# Side-chain swaps in a minibinder against a Mucilaginibacter ester cyclase

The target was an ester cyclase from Mucilaginibacter. Its site comprised a largely hydrophobic stretch of β-strands, bordered by loops and helical segments.

Target sequence: MENEKSNTIRSWYNEVWNSGNAGAIAEMMHPEANAFGLSPEPIVGSDGFRPFYEAFNNDYAGIHVTVEKMLVDGDYVTAICTVTATHKQSGKPVNFMGTSITRVQEGKITEGWNFFDFLTLNLQTGKISPEQLV

Starting 81-residue minibinder: GRRRRRRRALFRAVLRPAERRAARTGMEGNPKVRRQLRQIRFVFDVLADFDDDDDDEAAAELARIIMNDFILVVREERERR

Co-folded model of the target and the binder:
Amino acid sequence: MENEKSNTIRSWYNEVWNSGNAGAIAEMMHPEANAFGLSPEPIVGSDGFRPFYEAFNNDYAGIHVTVEKMLVDGDYVTAICTVTATHKQSGKPVNFMGTSITRVQEGKITEGWNFFDFLTLNLQTGKISPEQLV
Amino acid sequence: GRRRRRRRALFRAVLRPAERRAARTGMEGNPKVRRQLRQIRFVFDVLADFDDDDDDEAAAELARIIMNDFILVVREERERR
Repeated sequence: MENEKSNTIRSWYNEVWNSGNAGAIAEMMHPEANAFGLSPEPIVGSDGFRPFYEAFNNDYAGIHVTVEKMLVDGDYVTAICTVTATHKQSGKPVNFMGTSITRVQEGKITEGWNFFDFLTLNLQTGKISPEQLV
Repeated sequence: GRRRRRRRALFRAVLRPAERRAARTGMEGNPKVRRQLRQIRFVFDVLADFDDDDDDEAAAELARIIMNDFILVVREERERR
């Protein structure tokens, strides 16, 4: 099901992540919005999102987010995503899934809750070996 | 109904195993682990309002994603000094 809220989220992934348009962060994310679940501490505001974005782009090339499914309920958009990229240091391809729930108001992201499978990512790059899991 | 059934499936697939893992690792009281469990519960509340009726596969995929994320959170907190 698609509407203006799901189109905002599709545009977010396409502009910010797939096209590498860092300028779109401040245009599409509210300055008071927080993003949870992408780093150990909450990301605070659109200004706080930029360091996370830059760190990921520093470590990974060819980032592409495929939105596999979206569900919309009121202001909330749930997106199930597949992320592909190349880990620059190792040269290894990565392919992992995640989900986001975002509140979208007046064409902007006003809050985000993220659950991305960074465990799989870390296994793919070798940062974590299967023997290190308890 | 259907919403309640979906919530129950997600609960069994994610929340109970996550709580058991926190208990097994001694992390029940850790503030970051507790916050992550609250966020998983919040996700269940949001998803309970979805009436899209053919999402058993999506629910299973969400459960895998959320559990893998939780495993990493617990591991990183246990290793933090």

All structures and binding changes were computed, and none was checked by experiment. Each design was made from the best one so far, called the template. Swapped residues belong to the binder, and the residues they touch belong to the target.

## Design 1: methionine in place of Ala22, arginine of Phe42, glycine of Asp49, lysine of Glu61

Phe42 lay against Trp113 and Glu61 against Met97. Asp49 sat near the like-charged Asp73, and Ala22 had no regular partner. The variant was predicted to be a weaker hit than the template. Arg42 only grazed Trp113, and Lys61 left Met97. Lost packing may have outweighed any relief of charge repulsion.

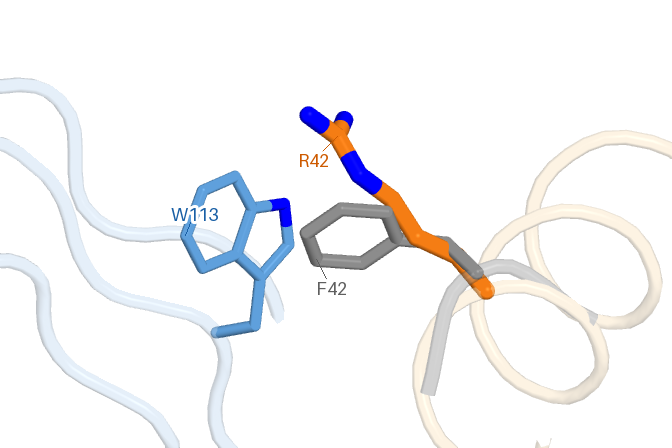
Arginine in place of Phe42 beside target Trp113, with the old side chain gray, the new orange and the target blue. Here and below, any dashes link polar atoms that lie close in one sampled model; the text counts only contacts that most of the models share.

## Design 2: valine in place of Lys32, glutamine of Arg35, methionine of Leu62, arginine of Leu72

Lys32 and Arg35 formed salt bridges with Glu41. Leu62 touched Ile80 and Thr99, while Leu72 met Phe118 and Leu119. Predicted affinity trailed the template's by far. No reliable pose emerged, perhaps because the swaps removed charge pairing and put a charge against hydrophobic residues.

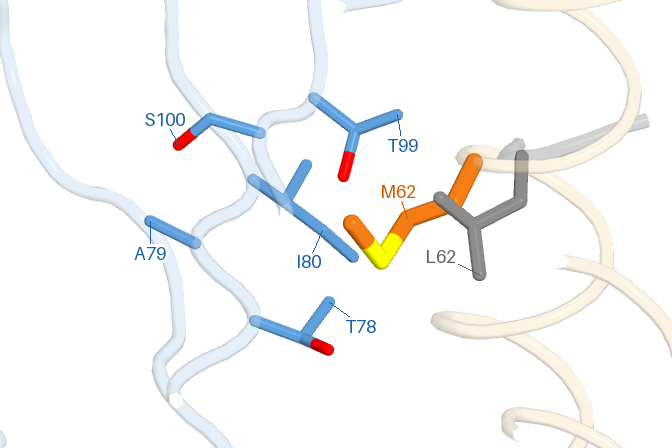
Methionine in place of Leu62, overlaid on the template's pose near target Ile80 and Thr99.

## Design 3: valine in place of Arg21, tryptophan of Val43, histidine of Ile65

Arg21 hydrogen-bonded to the Val134 backbone. Val43 touched Ile101 and Phe115, and Ile65 covered Met97, Gly98 and Phe115. With the template as baseline, the swaps sharply lowered computed affinity. Placement was uncertain, but bulky tryptophan and polar histidine may have fitted these strands poorly.

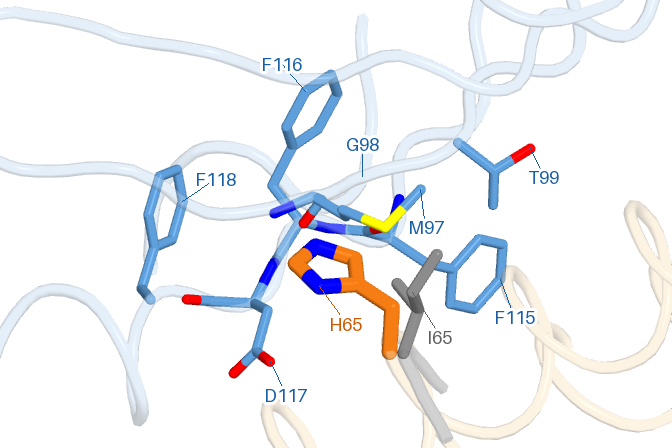
Histidine in place of Ile65, overlaid on the template's pose near target Met97, Gly98 and Phe115.

## Design 4: proline in place of Arg21, methionine of Gln39, valine of Ile71, glutamine of Arg80

Arg21 bonded to the Val134 backbone and Ile71 rested on Leu119. Gln39 brushed Phe36 and Phe115, and Arg80 brushed Pro40. Judged against the template, the modelled hold was far looser, with no dependable pose. Proline may have disrupted the binder's first helix.

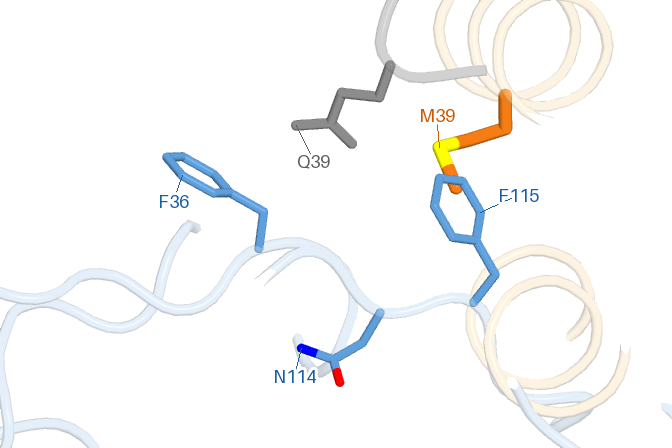
Methionine in place of Gln39, overlaid on the template's pose near target Phe36 and Phe115.

## Design 5: asparagine in place of Lys32, tyrosine of Ile66, glutamine of Asn68

Lys32 paired with Glu41, Ile66 touched Phe115, and Asn68 hydrogen-bonded to Asp117 beside Leu119. Binding was expected to fall steeply. The complex was unresolved, leaving the missing charge and crowding along the binder's third helix as possible causes.

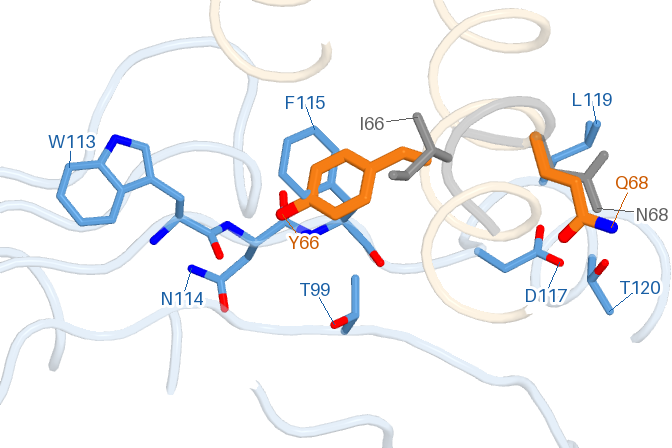
Glutamine in place of Asn68 and tyrosine of Ile66, overlaid on the template's pose near target Phe115 and Asp117.

## Design 6: proline in place of Lys32, serine of Leu47

Lys32 bridged to Glu41, and Leu47 skimmed Thr78. The computed binding call was a large loss, without a trustworthy pose. Proline cannot form that salt bridge, and either swap may have destabilized the binder's second helix.

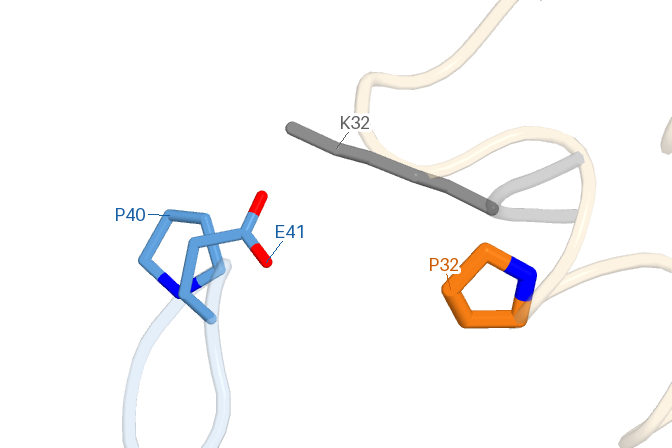
Proline in place of Lys32, overlaid on the template's pose near target Pro40 and Glu41.

## Design 7: glutamate in place of Ile66, glutamine of Asp69, valine of Arg78

Ile66 rested on Phe115. Asp69 lightly touched Phe115 and Phe116, as Arg78 did Val134. This binder was predicted to be a much weaker hit. Its position was uncertain, though burying glutamate against an aromatic ring would plausibly be costly.

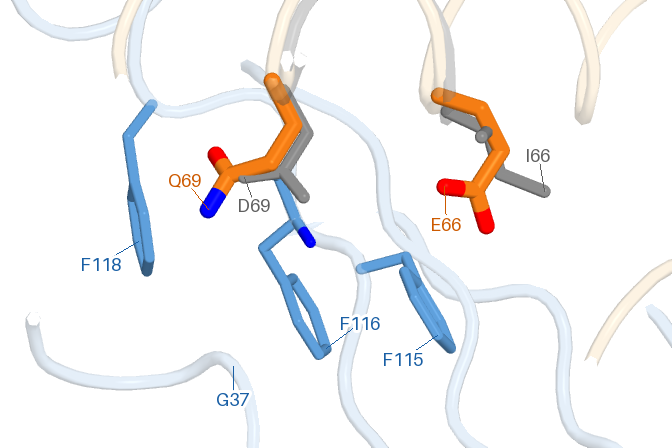
Glutamine in place of Asp69 and glutamate of Ile66, near target Phe115 and Phe116.

## Design 8: tryptophan in place of Gln36, valine of Arg80

Gln36 grazed Phe115, and Arg80 grazed Pro40. Predicted affinity roughly equalled that of the template, which was retained. Trp36 and binder Ile40 settled against Phe115, but binder Arg75 lost its hydrogen bond to the Gln132 backbone. These changes may have cancelled.

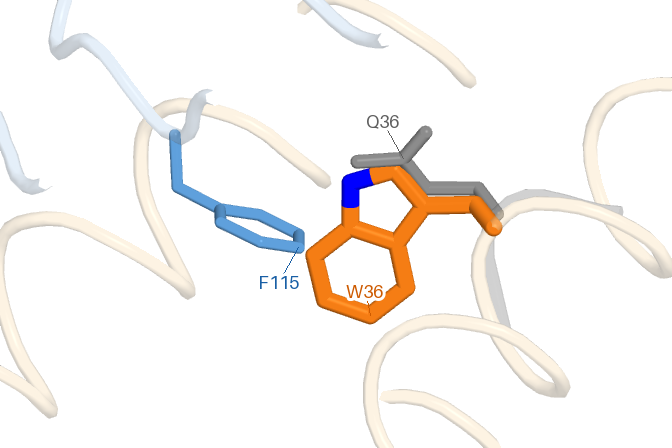
Tryptophan in place of Gln36, beside target Phe115.

## Design 9: tyrosine in place of Phe50, glutamine of Asp55, leucine of Ile65, glycine of Asn68

Phe50 touched Leu71, Asp73 and Thr78, and Asp55 paired with Lys69. Ile65 covered Met97, Gly98 and Phe115, while Asn68 bonded to Asp117. The swaps took modelled affinity far below baseline, and no pose was convincing. Glycine may have loosened the third helix while removing a hydrogen bond.

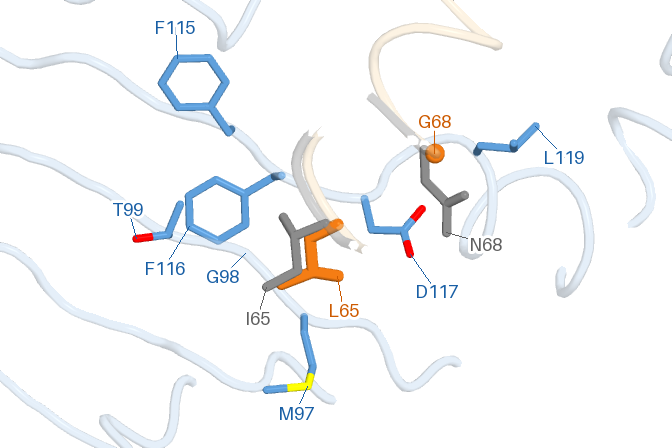
Leucine in place of Ile65 and glycine of Asn68, overlaid on the template's pose near target Met97 and Asp117.

## Design 10: isoleucine in place of Val46, valine of Ile65, glutamine of Arg78

Val46 touched Ile101, Ile65 spanned Met97, Gly98 and Phe115, and Arg78 skimmed Val134. The predicted hold was neither firmer nor looser, so the template stayed. Ile46 added Tyr76, while Val65 gave up only Phe115, suggesting an even trade between similar branched side chains.

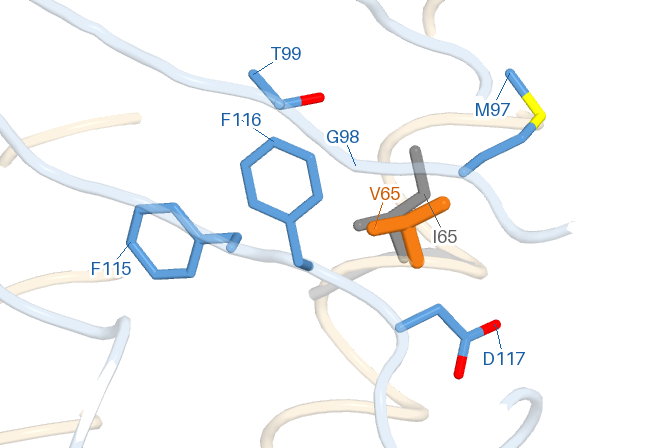
Valine in place of Ile65, near target Met97, Gly98 and Phe115.

## Design 11: leucine in place of Val43, lysine of Glu61

Val43 sat against Ile101 and Phe115, and Glu61 against Met97. Binding was expected to rise greatly, and this design became the template. Both positions kept their partners. Binder Gln39 gained Trp113 and Phe42 gained Ile101, while Phe50 lost Asp73 and Ile66 lost Phe115. The longer leucine may have seated the second helix better, but neither swap was tested alone.

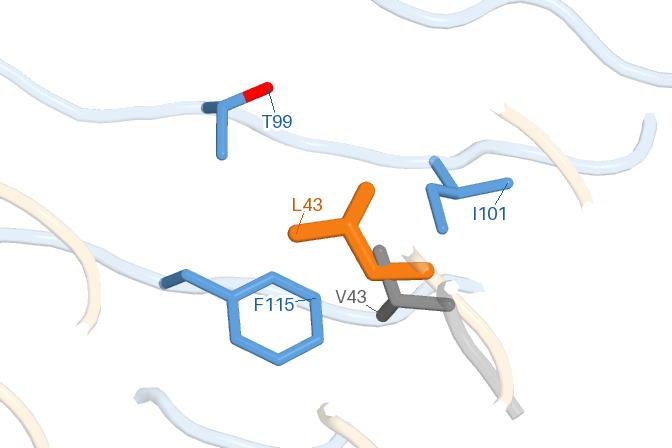
Leucine in place of Val43, near target Thr99, Ile101 and Phe115.

## Design 12: glutamate in place of Asp49 and Asp53, glutamine of Glu77

Asp49 lay near Asp73, Asp53 brushed Lys69, and Glu77 had no lasting contact. The computed call was a loss. Glu49 still faced a like charge and Glu53 left Lys69, small differences that did not clearly explain the result.

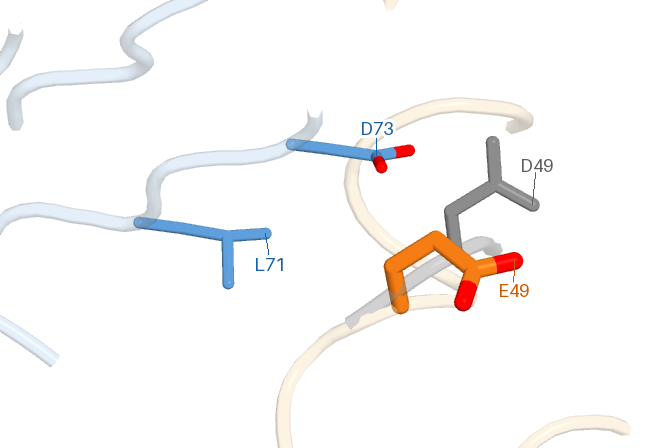
Glutamate in place of Asp49, near target Leu71 and Asp73.

## Design 13: alanine in place of Val46, methionine of Asp52, lysine of Arg64, glutamine of Glu76

Only Val46 had a consistent partner, Ile101. The variant was predicted to be a stronger hit and became the template. Ala46 kept Ile101, Lys64 grazed Asp117 and Thr120, Gln76 grazed Pro40, and Met52 found no stable partner. Binder Asn68 gained a hydrogen bond to Thr120, which may have helped, as might shedding negative charge against an acidic target.

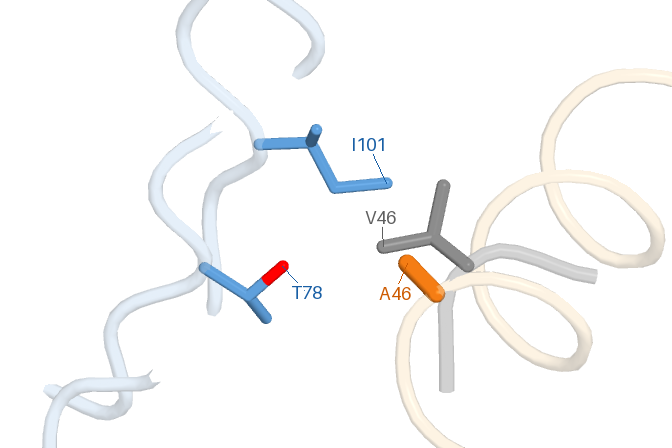
Alanine in place of Val46, near target Thr78 and Ile101.

## Design 14: serine in place of Asp49, histidine of Leu62, glutamine of Ile65 and Asn68

Asp49 neighbored Asp73, Leu62 touched Ile80 and Thr99, and Ile65 covered Met97 and Gly98. Asn68 bonded to Asp117 and Thr120. Computed affinity lagged far behind the template's, and the binder could not be placed reliably. Polar groups at 62 and 65 probably suited the hydrophobic surface poorly.

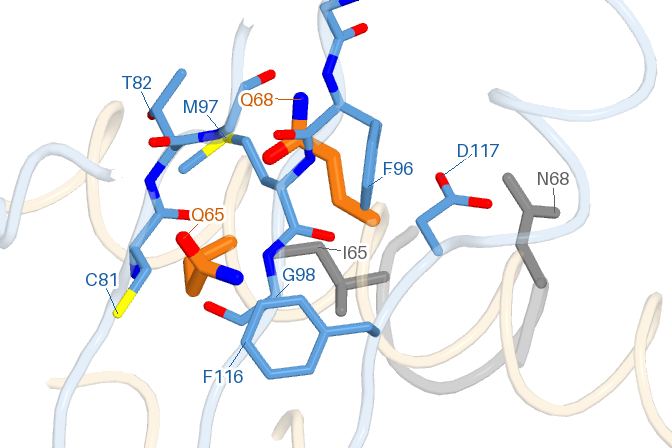
Glutamine in place of Ile65 and Asn68, overlaid on the template's pose near target Met97 and Asp117.

## Design 15: valine in place of Leu15, arginine of Gln36, phenylalanine of Leu47

Gln36 skimmed Phe115, Leu47 skimmed Thr78, and Leu15 had no regular partner. The swaps raised predicted affinity above baseline and entered the template. Arg36 lay on Phe115 and hydrogen-bonded to the Asn114 backbone, while Phe47 reached Leu71, Thr78 and Ile80. Binder Met52 met Lys69, and Ile65 and Ile66 regained Phe115. The larger side chains likely turned marginal contacts into useful ones.

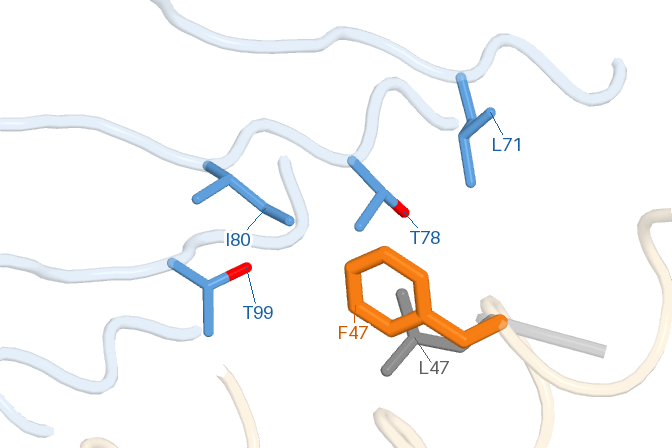
Phenylalanine in place of Leu47, near target Leu71, Thr78 and Ile80.

## Design 16: methionine in place of Arg36, tyrosine of Leu62

Arg36 engaged Asn114 and Phe115, and Leu62 touched Ile80 and Thr99. The modelled hold was far looser than the template's. Both positions kept their packing, but the Asn114 bond vanished. Although binder Asp69 gained a bond to the Phe116 backbone, Phe42, Leu43 and Phe47 lost Tyr76, Thr99 and Leu71 respectively. Tyrosine's bulk may have displaced the second helix.

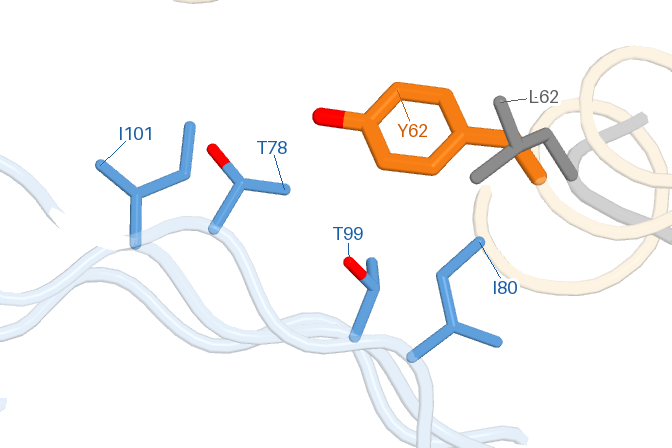
Tyrosine in place of Leu62, near target Ile80 and Thr99.

## Design 17: tyrosine in place of Arg21 and Phe42, glutamine of Arg36, histidine of Leu72

Arg21 had no lasting partner, and Arg36 engaged Asn114 and Phe115. Phe42 touched Tyr76, Ile101 and Trp113, while Leu72 met Phe118 and Leu119. Binding was expected to fall sharply. Gln36 lost the hydrogen bond, Tyr42 disengaged, and His72 kept only Phe118. Binder Met52 and Ile65 also lost packing, so the damage was probably cumulative.

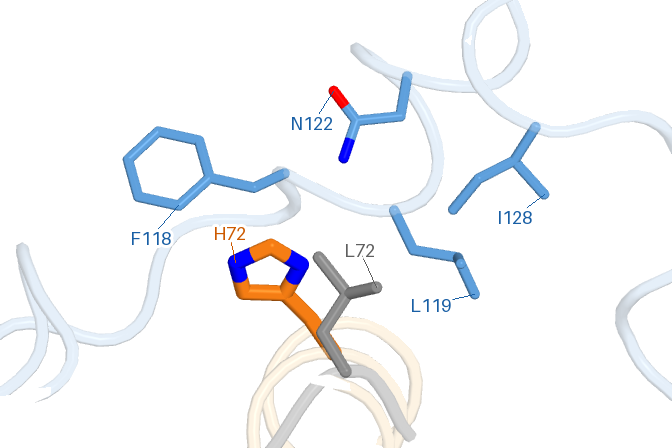
Histidine in place of Leu72, near target Phe118 and Leu119.

## What the target wants from a binder

Design 15 was the best overall, predicted to bind far better than the start. It carried the swaps of designs 11, 13 and 15.

Final sequence: GRRRRRRRALFRAVVRPAERRAARTGMEGNPKVRRRLRQIRFLFDAFADFDMDDDDEAAAKLAKIIMNDFILVVRQERERR

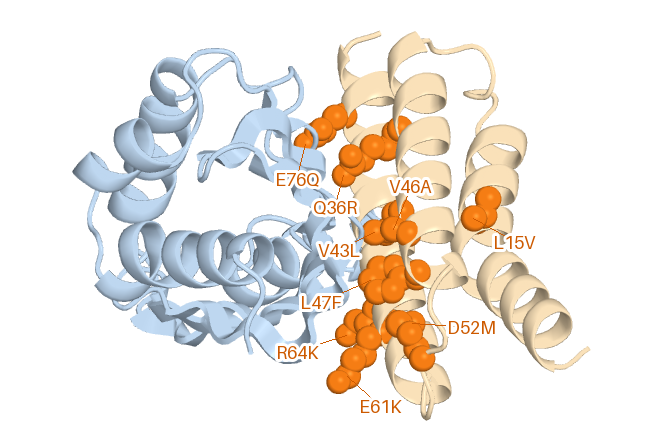
The final complex, with the target pale blue, the binder pale orange and side chains changed from the start as orange spheres.

Because swaps came in groups, preferences at single positions remain inferences. The predictions favored hydrophobic binder residues over the target's strands: phenylalanine at 42, 47 and 50, leucine at 43 and 62, and isoleucine at 65 and 66. Binder Ile71 and Leu72 extended that surface onto the target's helix at Leu119. Around it, the favored polar contacts joined binder Lys32 to target Glu41, Arg36 to the Asn114 backbone, Asn68 to Asp117 and Thr120, and Arg75 to the Gln132 backbone.

Binder position 46 tolerated aliphatic side chains of several sizes, and 65 tolerated valine. The predictions disfavored designs with prolines in helices, polar or charged groups on the hydrophobic face, large rings at 43, 62 or 66, or replacements for Lys32, Arg36 or Asn68.